# Minibinder mutations against Salinibacter ruber single-stranded DNA-binding protein

The binder covers a stretch of β-strands on the single-stranded DNA-binding protein of Salinibacter ruber, along with a neighboring loop and the acidic C-terminal tail. This surface mixes charged side chains with aromatic and small nonpolar ones. The binder has 73 residues and three helices. Structures and changes in binding all come from computation, and none has been checked by experiment.

Target sequence: MPNRSINRNTFIGNLGDTPELTRVSENSVVCNFPLALDDSYEKNGETVEQTVWVEIEAWGKLGEICEQYLDRGSQVYIEGKLVSSTWEDEHGQTRKDLSVRAQEVQFLDSPGDAGGDGAMRQSDPAPEPTSQASGGQDDTFEPDDDLPF

Starting binder: SIARTVERIERRLDRGEPVDLERAIALGERYLKMVGKHMDYAGPSDESERLKARLVRLTKRLKAKLARERHHQ

Modelled complex:
């Protein structure tokens, strides 16, 4: 009989930084952002401020939607599963981290307050195609913000 | 894409053109993490293994260059 685990996590929190979309292969994109979870409490009449940080990864169209609509400080509801990843660094050492792979993201902010209709369960955004002619090079350059040159 | 960005950094290094080495190293480490996550998500492939090896070589190259420049002040 197979062992079954429950690995479903839900959060409401605020983005700690601008979401970053990265194309990892021809058919795969991922959006990453840190999510701040308020864990403050009172002790002796004073507020003790405490934040739990969770790294979120959103793949495919969900990731594209996240990058398109979210910004630093945006409040979201997230359902996802905890994933552990291992990789080898340039020295051959195994590195590990934990993150949450989002399965649903609901946008709890809208400009000007009301809005609450930003829930994205399995909707397809209509991406705005931007075609740029590159004089002298044949690559389609996706705008990444922080090229190191 | 990761592959295109890596290629552009390599070409600039080969031509002696300026590269922000600290940012390039940080980017390379981030890309190694992302490629690893992709291999976990979608399974390893010849493409992803080659990209991983290319990133390891690039990051080592960048760190060596940074160390040299710090000696020359």
């Amino acid at each position: 009989m197979p062992n079954r685990s429950i690995n479903r996590n839900t959060f409401i929190g605020n983005l700690g930084d601008t979401p970053e979309l990265t194309r990892v292969s021809e058919n795969s994109v991922v959006c990453n952002f840190p999510l701040a979870l308020d864990d403050s409490y009172e002790k002796n009449g004073e507020t003790v401020e405490q934040t739990v940080w969770v790294e979120i990864e959103a793949w495919g169209k969900l990731g594209e939607i996240c990058e398109q609509y979210l910004d630093r400080g945006s409040q979201v509801y997230i359902e996802g599963k905890l994933v552990s990843s291992t990789w080898e660094d340039e020295h051959g050492q195994t590195r590990k981290d934990l993150s949450v792979r989002a399965q649903e993201v609901q946008f709890l902010d809208s400009p000007g307050d009301a809005g609450g209709d930003g829930a994205m369960r399995q909707s397809d955004p209509a991406p705005e195609p931007t075609s740029q002619a590159s004089g002298g090079q044949d690559d389609t350059f996706e705008p990444d913000d922080d090229l190191p040159f | 894409s990761i592959a295109r960005t890596v290629e552009r950094i390599e070409r600039r290094l080969d031509r002696g053109e300026p590269v922000d080495l600290e940012r390039a190293i940080a980017l390379g480490e981030r890309y190694l993490k992302m490629v690893g996550k992709h291999m976990d998500y979608a399974g390893p492939s010849d493409e992803s293994e080659r990209l991983k090896a290319r990133l390891v070589r690039l990051t080592k190259r960048l760190k060596a260059k940074l160390a040299r420049e710090r000696h020359h002040q």

At the start, helix 2 lies across the strands, helix 3 meets the loop at target Glu90, and parts of helices 1 and 2 gather around target Pro148 and Phe149 in the tail. All mutations are in the binder. Each variant is made from and compared with the working design, the best one so far.

1. With Glu29Arg and Lys63Glu, predicted affinity is higher. The charges facing target Glu90 trade places: Arg29 in helix 2 replaces a like-charge approach with a salt bridge, while position 63 in helix 3 gives up its salt bridge, sits near the same acid and hydrogen-bonds to target His91. Binder Leu32 also gains contact with Glu90, and Lys60 loses a hydrogen bond to its backbone. This variant cannot separate the two mutations, and both enter the working design.

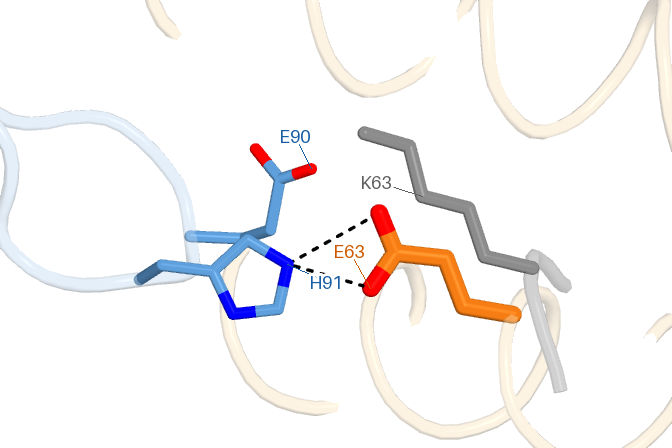
Lys63Glu beside target Glu90 and His91, with the old side chain in gray, the new one in orange and target residues in blue. Only one of the repeated predictions is pictured each time, with dashes for its possible hydrogen bonds; some don't hold up in repeat predictions, and the text doesn't count them.

2. Lys60Tyr is computed to be unfavorable. Lys60 in helix 3 rests against target Glu90, whereas the tyrosine only grazes Glu90 and His91. A flexible, positive side chain probably suits this acidic loop better than a rigid ring. Lys60 stays.

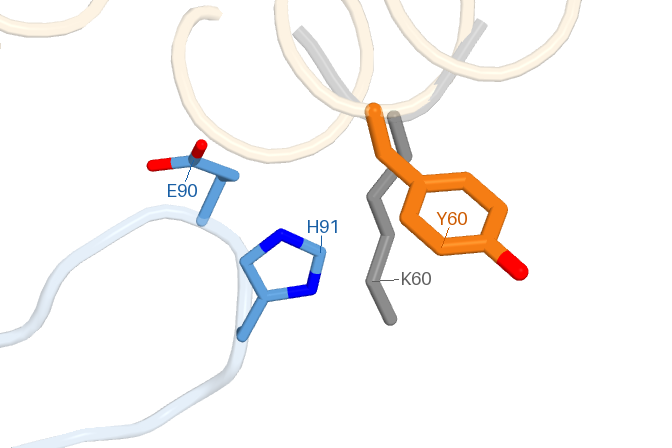
Lys60Tyr with target Glu90 and His91.

3. Glu47Asp with Lys52Glu is expected to give a much weaker binder. Both helix 3 residues are marginal beforehand, Glu47 near target Ser25 and Glu26, and Lys52 near target Glu88. The variant cannot be placed reliably on the target, so there are no new contacts to interpret. Extra negative charge near Glu88 is one possible cause. Neither mutation is kept.

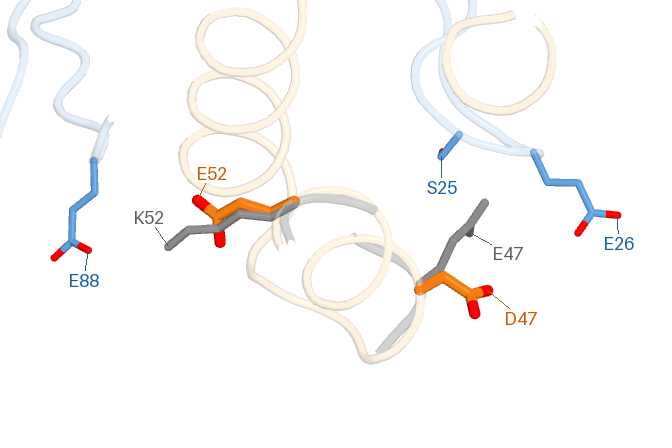
Glu47Asp and Lys52Glu laid onto the earlier design's pose, with target Ser25, Glu26 and Glu88.

4. Predicted binding is reduced by Ala24Ile. Either residue at this helix 2 position touches target Pro148, but the surroundings shift. Binder Val19 gains target Phe149 while Arg8 loses it, Ile9 leaves Pro148, and binder Arg23 loses a hydrogen bond to the backbone of target Leu147. The branched side chain seems to crowd the tail, and alanine is retained.

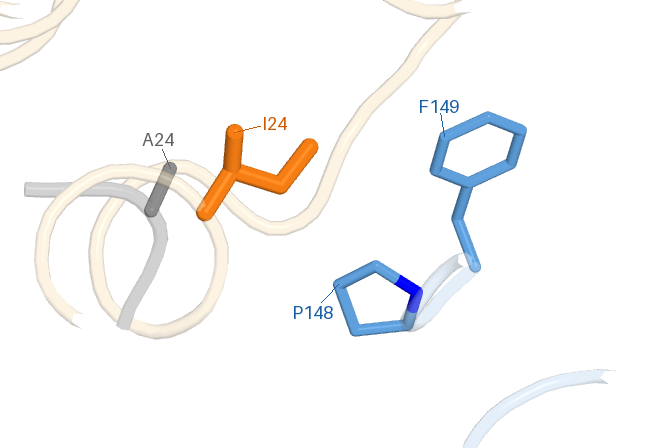
Ala24Ile with target Pro148 and Phe149.

5. Gly36Ala is computed to be favorable. Glycine in helix 2 hardly reaches target Trp87, and the added methyl group sits against it, although binder Leu32 loses contact with target Glu90. Nonpolar contact with the tryptophan and alanine's greater helix propensity could both contribute. Ala36 joins the working design.

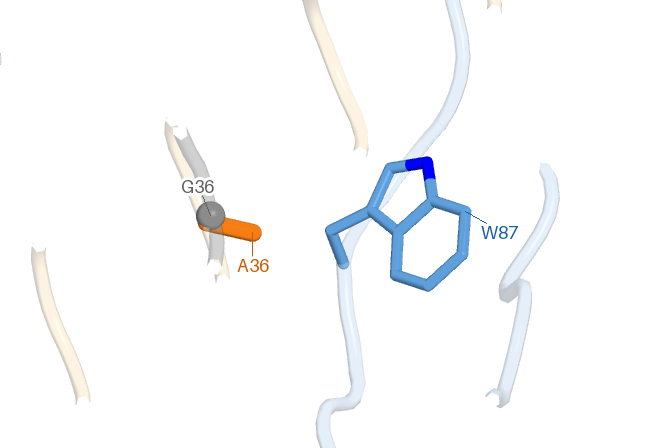
Gly36Ala with target Trp87.

6. Predicted affinity is much lower with Arg29Met and Leu32His, both in helix 2. Arg29's salt bridge to target Glu90 disappears, and methionine merely brushes target Arg95. Leu32 lies against target Asp89, while histidine makes only a glancing contact with target Trp87. Binder Glu63 also stops resting on Glu90. The hold on the loop appears to loosen, though the share of each mutation is unknown. Both are dropped.

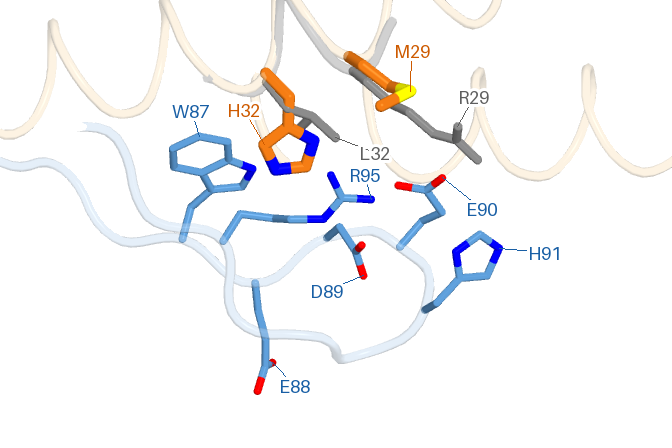
Leu32His and Arg29Met with target Trp87, Asp89, Glu90 and Arg95.

7. His38Phe and Thr59Leu together are expected to make a stronger binder. In helix 2, Phe38 gives up histidine's hydrogen bond to target Ser28, keeps contact with target Val24, Ser28 and Trp59, and adds Ser25. In helix 3, Leu59 lies against target Glu90 as threonine does, and binder Leu32 gains target Trp87. A nonpolar ring plausibly suits the valine and tryptophan, and leucine favors a helix, but neither mutation is tested alone. Both are carried forward.

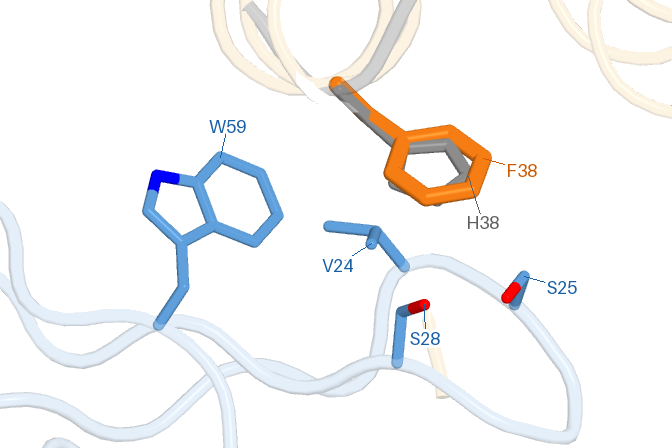
His38Phe with target Val24, Ser25, Ser28 and Trp59.

8. Lys37Leu is computed to be strongly unfavorable. From helix 2, Lys37 forms salt bridges with target Glu57 and Asp97 and a hydrogen bond with Ser99. Leucine makes none of these and touches only target Ser85. Binder Asp40 leaves Ser85 for a salt bridge with target Arg101. That exchange apparently cannot make up for leaving two acids without their lysine partner. Lys37 stays.

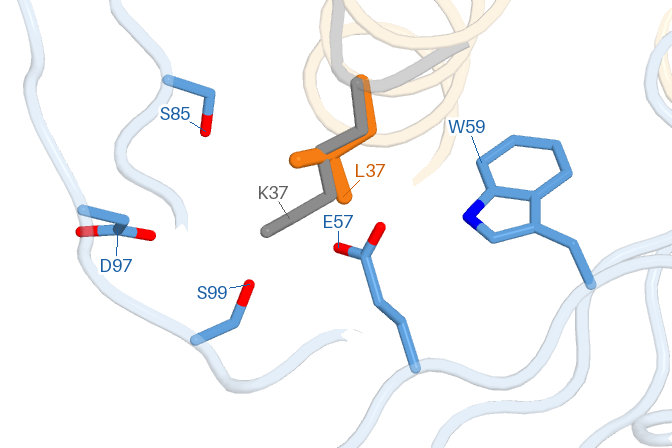
Lys37Leu with target Glu57, Ser85, Asp97 and Ser99.

9. With Arg12Leu and Lys33Ile, predicted binding is reduced. Arg12 in helix 1 lies against target Phe149, whereas leucine scarcely reaches Leu147. Ile33 in helix 2 keeps contact with target Trp87 and Asp97 but cannot form lysine's salt bridge to Asp97. The tail also shifts: binder Ile9 and Asp20 lose Pro148, while Asp20 and Arg23 pick up Phe149. Either site could account for the result, and neither mutation is kept.

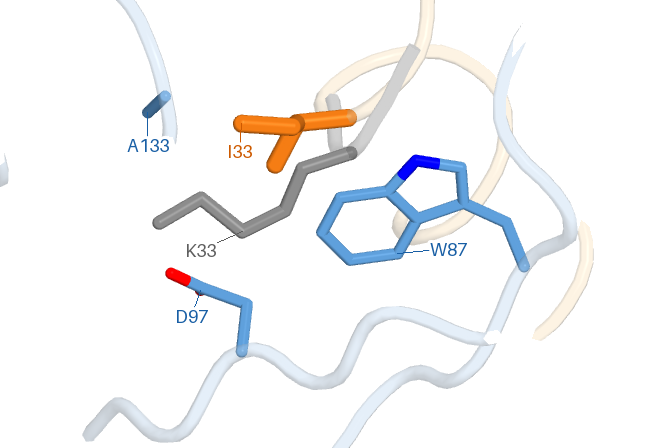
Lys33Ile with target Trp87 and Asp97.

10. Predicted affinity is lower for Ser1Trp with Arg4Lys. At the binder's N-terminus, tryptophan extends contact from target Arg23 to Val24 and Ser25, but the backbone hydrogen bond to target Glu142 is gone. In helix 1, Arg4 bonds to target Thr140 and pairs with Glu142, whereas lysine finds no lasting partner despite its matching charge. The lost polar links may outweigh the added surface. The pair is discarded.

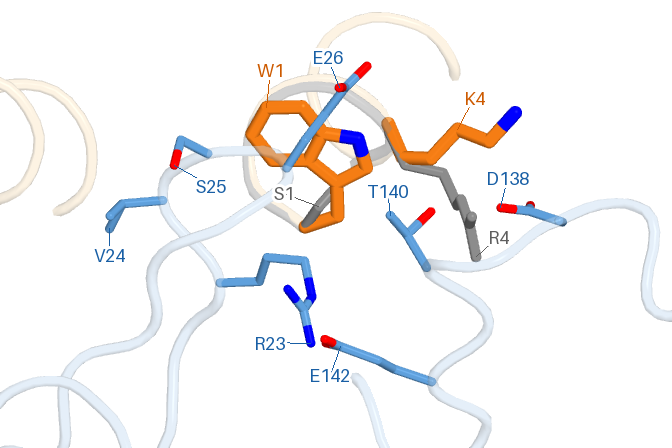
Ser1Trp and Arg4Lys with target Arg23, Val24, Ser25, Thr140 and Glu142.

11. Pro18Phe leaves predicted binding essentially unchanged. The proline, in the loop after helix 1, only skims target Phe149, and phenylalanine makes no consistent contact. Binder Ile9 and Asp20 lose target Pro148, while Arg12 gains Leu147 and Asp20 gains Phe149. The tail seems able to settle in more than one way, so the similar shift in variant 9 need not explain that result. Pro18 remains.

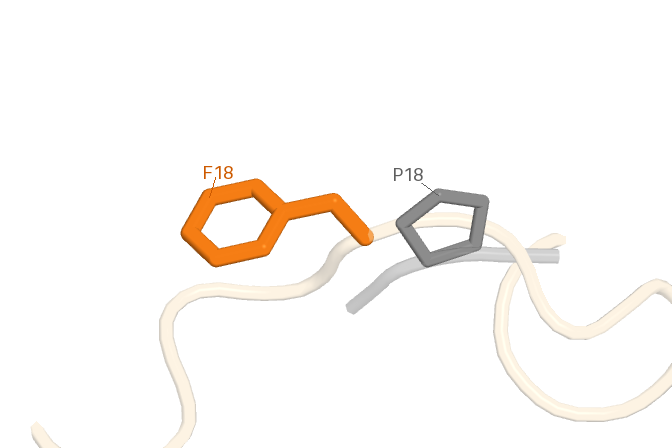
Pro18Phe, with no target residue close enough to be drawn.

12. Met34Ile gives higher predicted affinity. Both side chains sit against target Thr22 from helix 2, so the contacts do not explain the gain. The less flexible isoleucine may simply fit the strand surface better. Ile34 enters the working design.

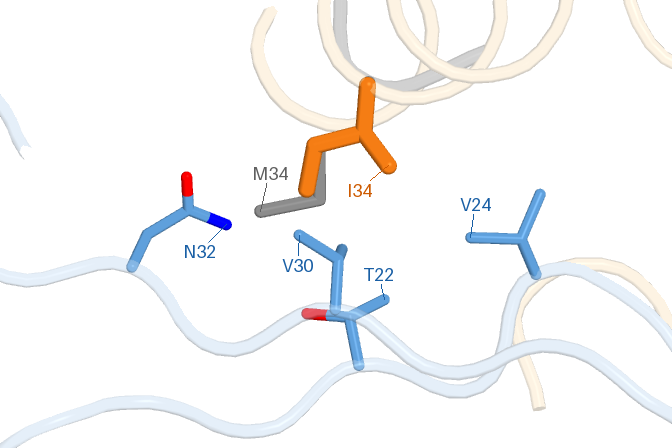
Met34Ile with target Thr22, Val24, Val30 and Asn32.

13. Predicted binding is about the same with Arg29Glu, which restores the starting residue. The side chain still lies against target Glu90, but like charges replace the salt bridge. That bridge therefore looks dispensable here. This points toward Lys63Glu for the gain in variant 1 and Leu32His for the loss in variant 6, although the background differs and Met29 is never tested alone. Arg29 is retained.

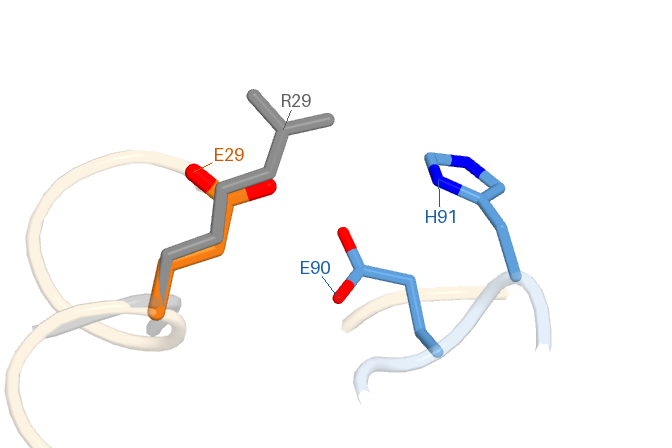
Arg29Glu with target Glu90 and His91.

14. Asp40Tyr with Glu63His is expected to be a far weaker binder. Asp40 in helix 2 hydrogen-bonds to target Ser85, while tyrosine has no stable partner. His63 touches target Glu90 and His91, and hydrogen-bonds to Glu90 in place of His91. Binder Val56 and Lys60 lose Glu90, Arg29 pairs with target Asp89 but nears Arg95, and Ile34 gains target Val30. The lost serine bond and the rearranged loop contacts are both possible causes. Neither mutation is kept.

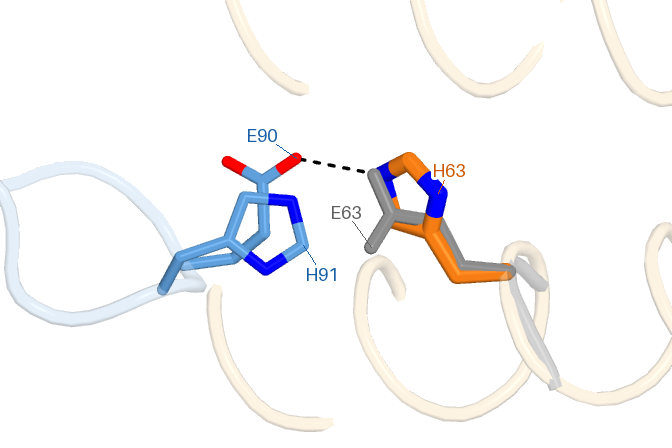
Glu63His with target Glu90 and His91.

15. Lys37Asn is computed to be unfavorable. Asparagine hydrogen-bonds to target Ser85, which binder Asp40 no longer does, and the links to target Glu57, Asp97 and Ser99 are lost. Together with the leucine result, this suggests that polarity alone is not enough and that the site needs lysine's reach and charge. Lys37 stays.

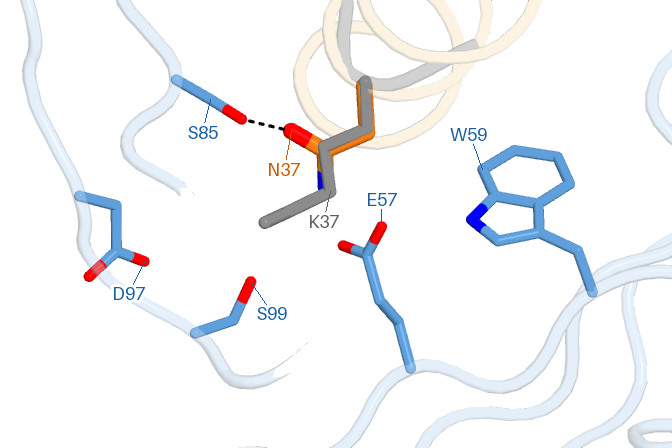
Lys37Asn with target Glu57, Ser85, Asp97 and Ser99.

16. Predicted binding is sharply reduced by Arg30Tyr and Phe38Pro in helix 2. Arg30 bridges target Glu20 and Asp146, linking strand and tail, whereas tyrosine bonds to target Asn32. Proline abandons target Val24, Ser28 and Trp59, barely reaches Arg101, and may distort the helix. Binder Arg8 and Asp20 also lose their hold on target Phe149 and Pro148, respectively. Either mutation could be costly, and both are dropped.

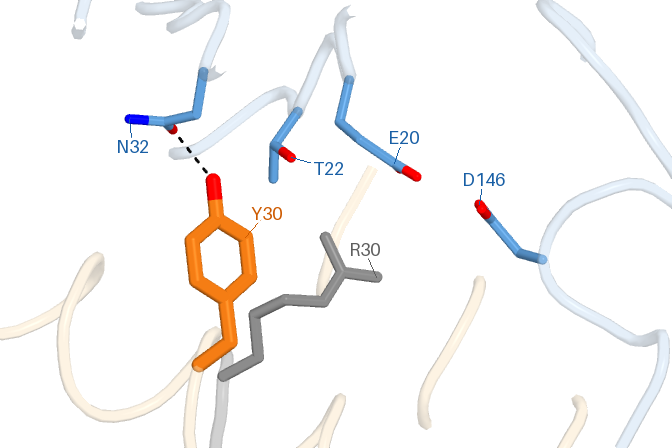
Arg30Tyr with target Glu20, Thr22, Asn32 and Asp146.

17. With Glu63Gln, predicted affinity hardly changes. Glutamine removes the like-charge approach to target Glu90, hydrogen-bonds to it and rests against His91. Binder Arg29 gains a hydrogen bond to His91, while Leu32 loses target Asp89 and Val56 loses Glu90. These changes may offset one another, and a negative charge at position 63 appears unnecessary. Glu63 remains.

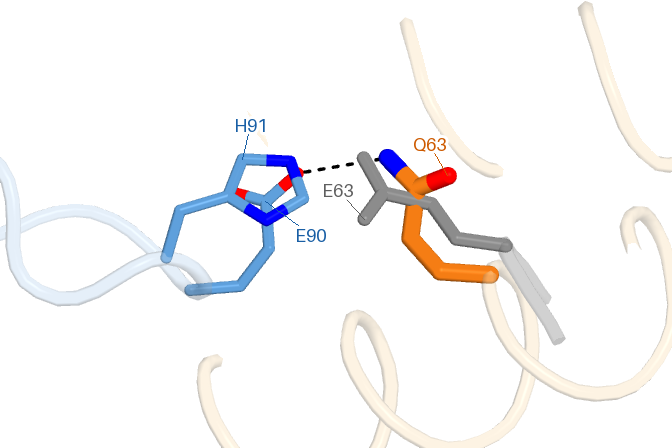
Glu63Gln with target Glu90 and His91.

The best design overall is variant 12, which carries Glu29Arg, Met34Ile, Gly36Ala, His38Phe, Thr59Leu and Lys63Glu. Its predicted affinity is much higher than that of the starting binder, and its interface is modelled with confidence.

Final binder: SIARTVERIERRLDRGEPVDLERAIALGRRYLKIVAKFMDYAGPSDESERLKARLVRLLKRLEAKLARERHHQ

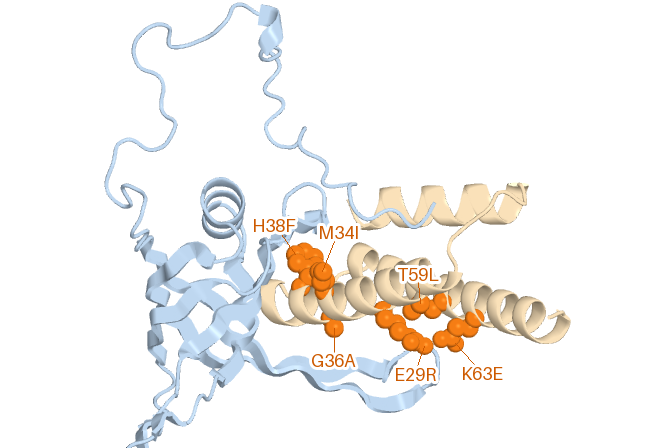
The final complex, with the target in pale blue, the binder in pale orange and the side chains that differ from the start as orange spheres.

Against this target, the predictions favor a helix 2 that offers positive charges to the acids on the strands and fitted nonpolar groups to the surface around them. The clearest preference is for Lys37, which reaches target Glu57, Asp97 and Ser99. Single mutations also favor Ile34 against target Thr22 and Ala36 against Trp87. Binder Phe38, Arg30, Leu32, Lys33, Asp40 and Leu59 look worth keeping, though the evidence for each comes from paired mutations.

At the target's Glu90 loop, the predictions favor Lys60 over tyrosine but are lenient about charge elsewhere: binder position 29 accepts arginine or glutamate, and position 63 glutamate or glutamine. At the tail they favor a small Ala24 against target Pro148 and, less certainly, the binder's arginines at 4 and 12. The changes to avoid are uncharged residues at 37, added bulk at 24 and, on paired evidence, proline within helix 2 or an acid at 52 near target Glu88.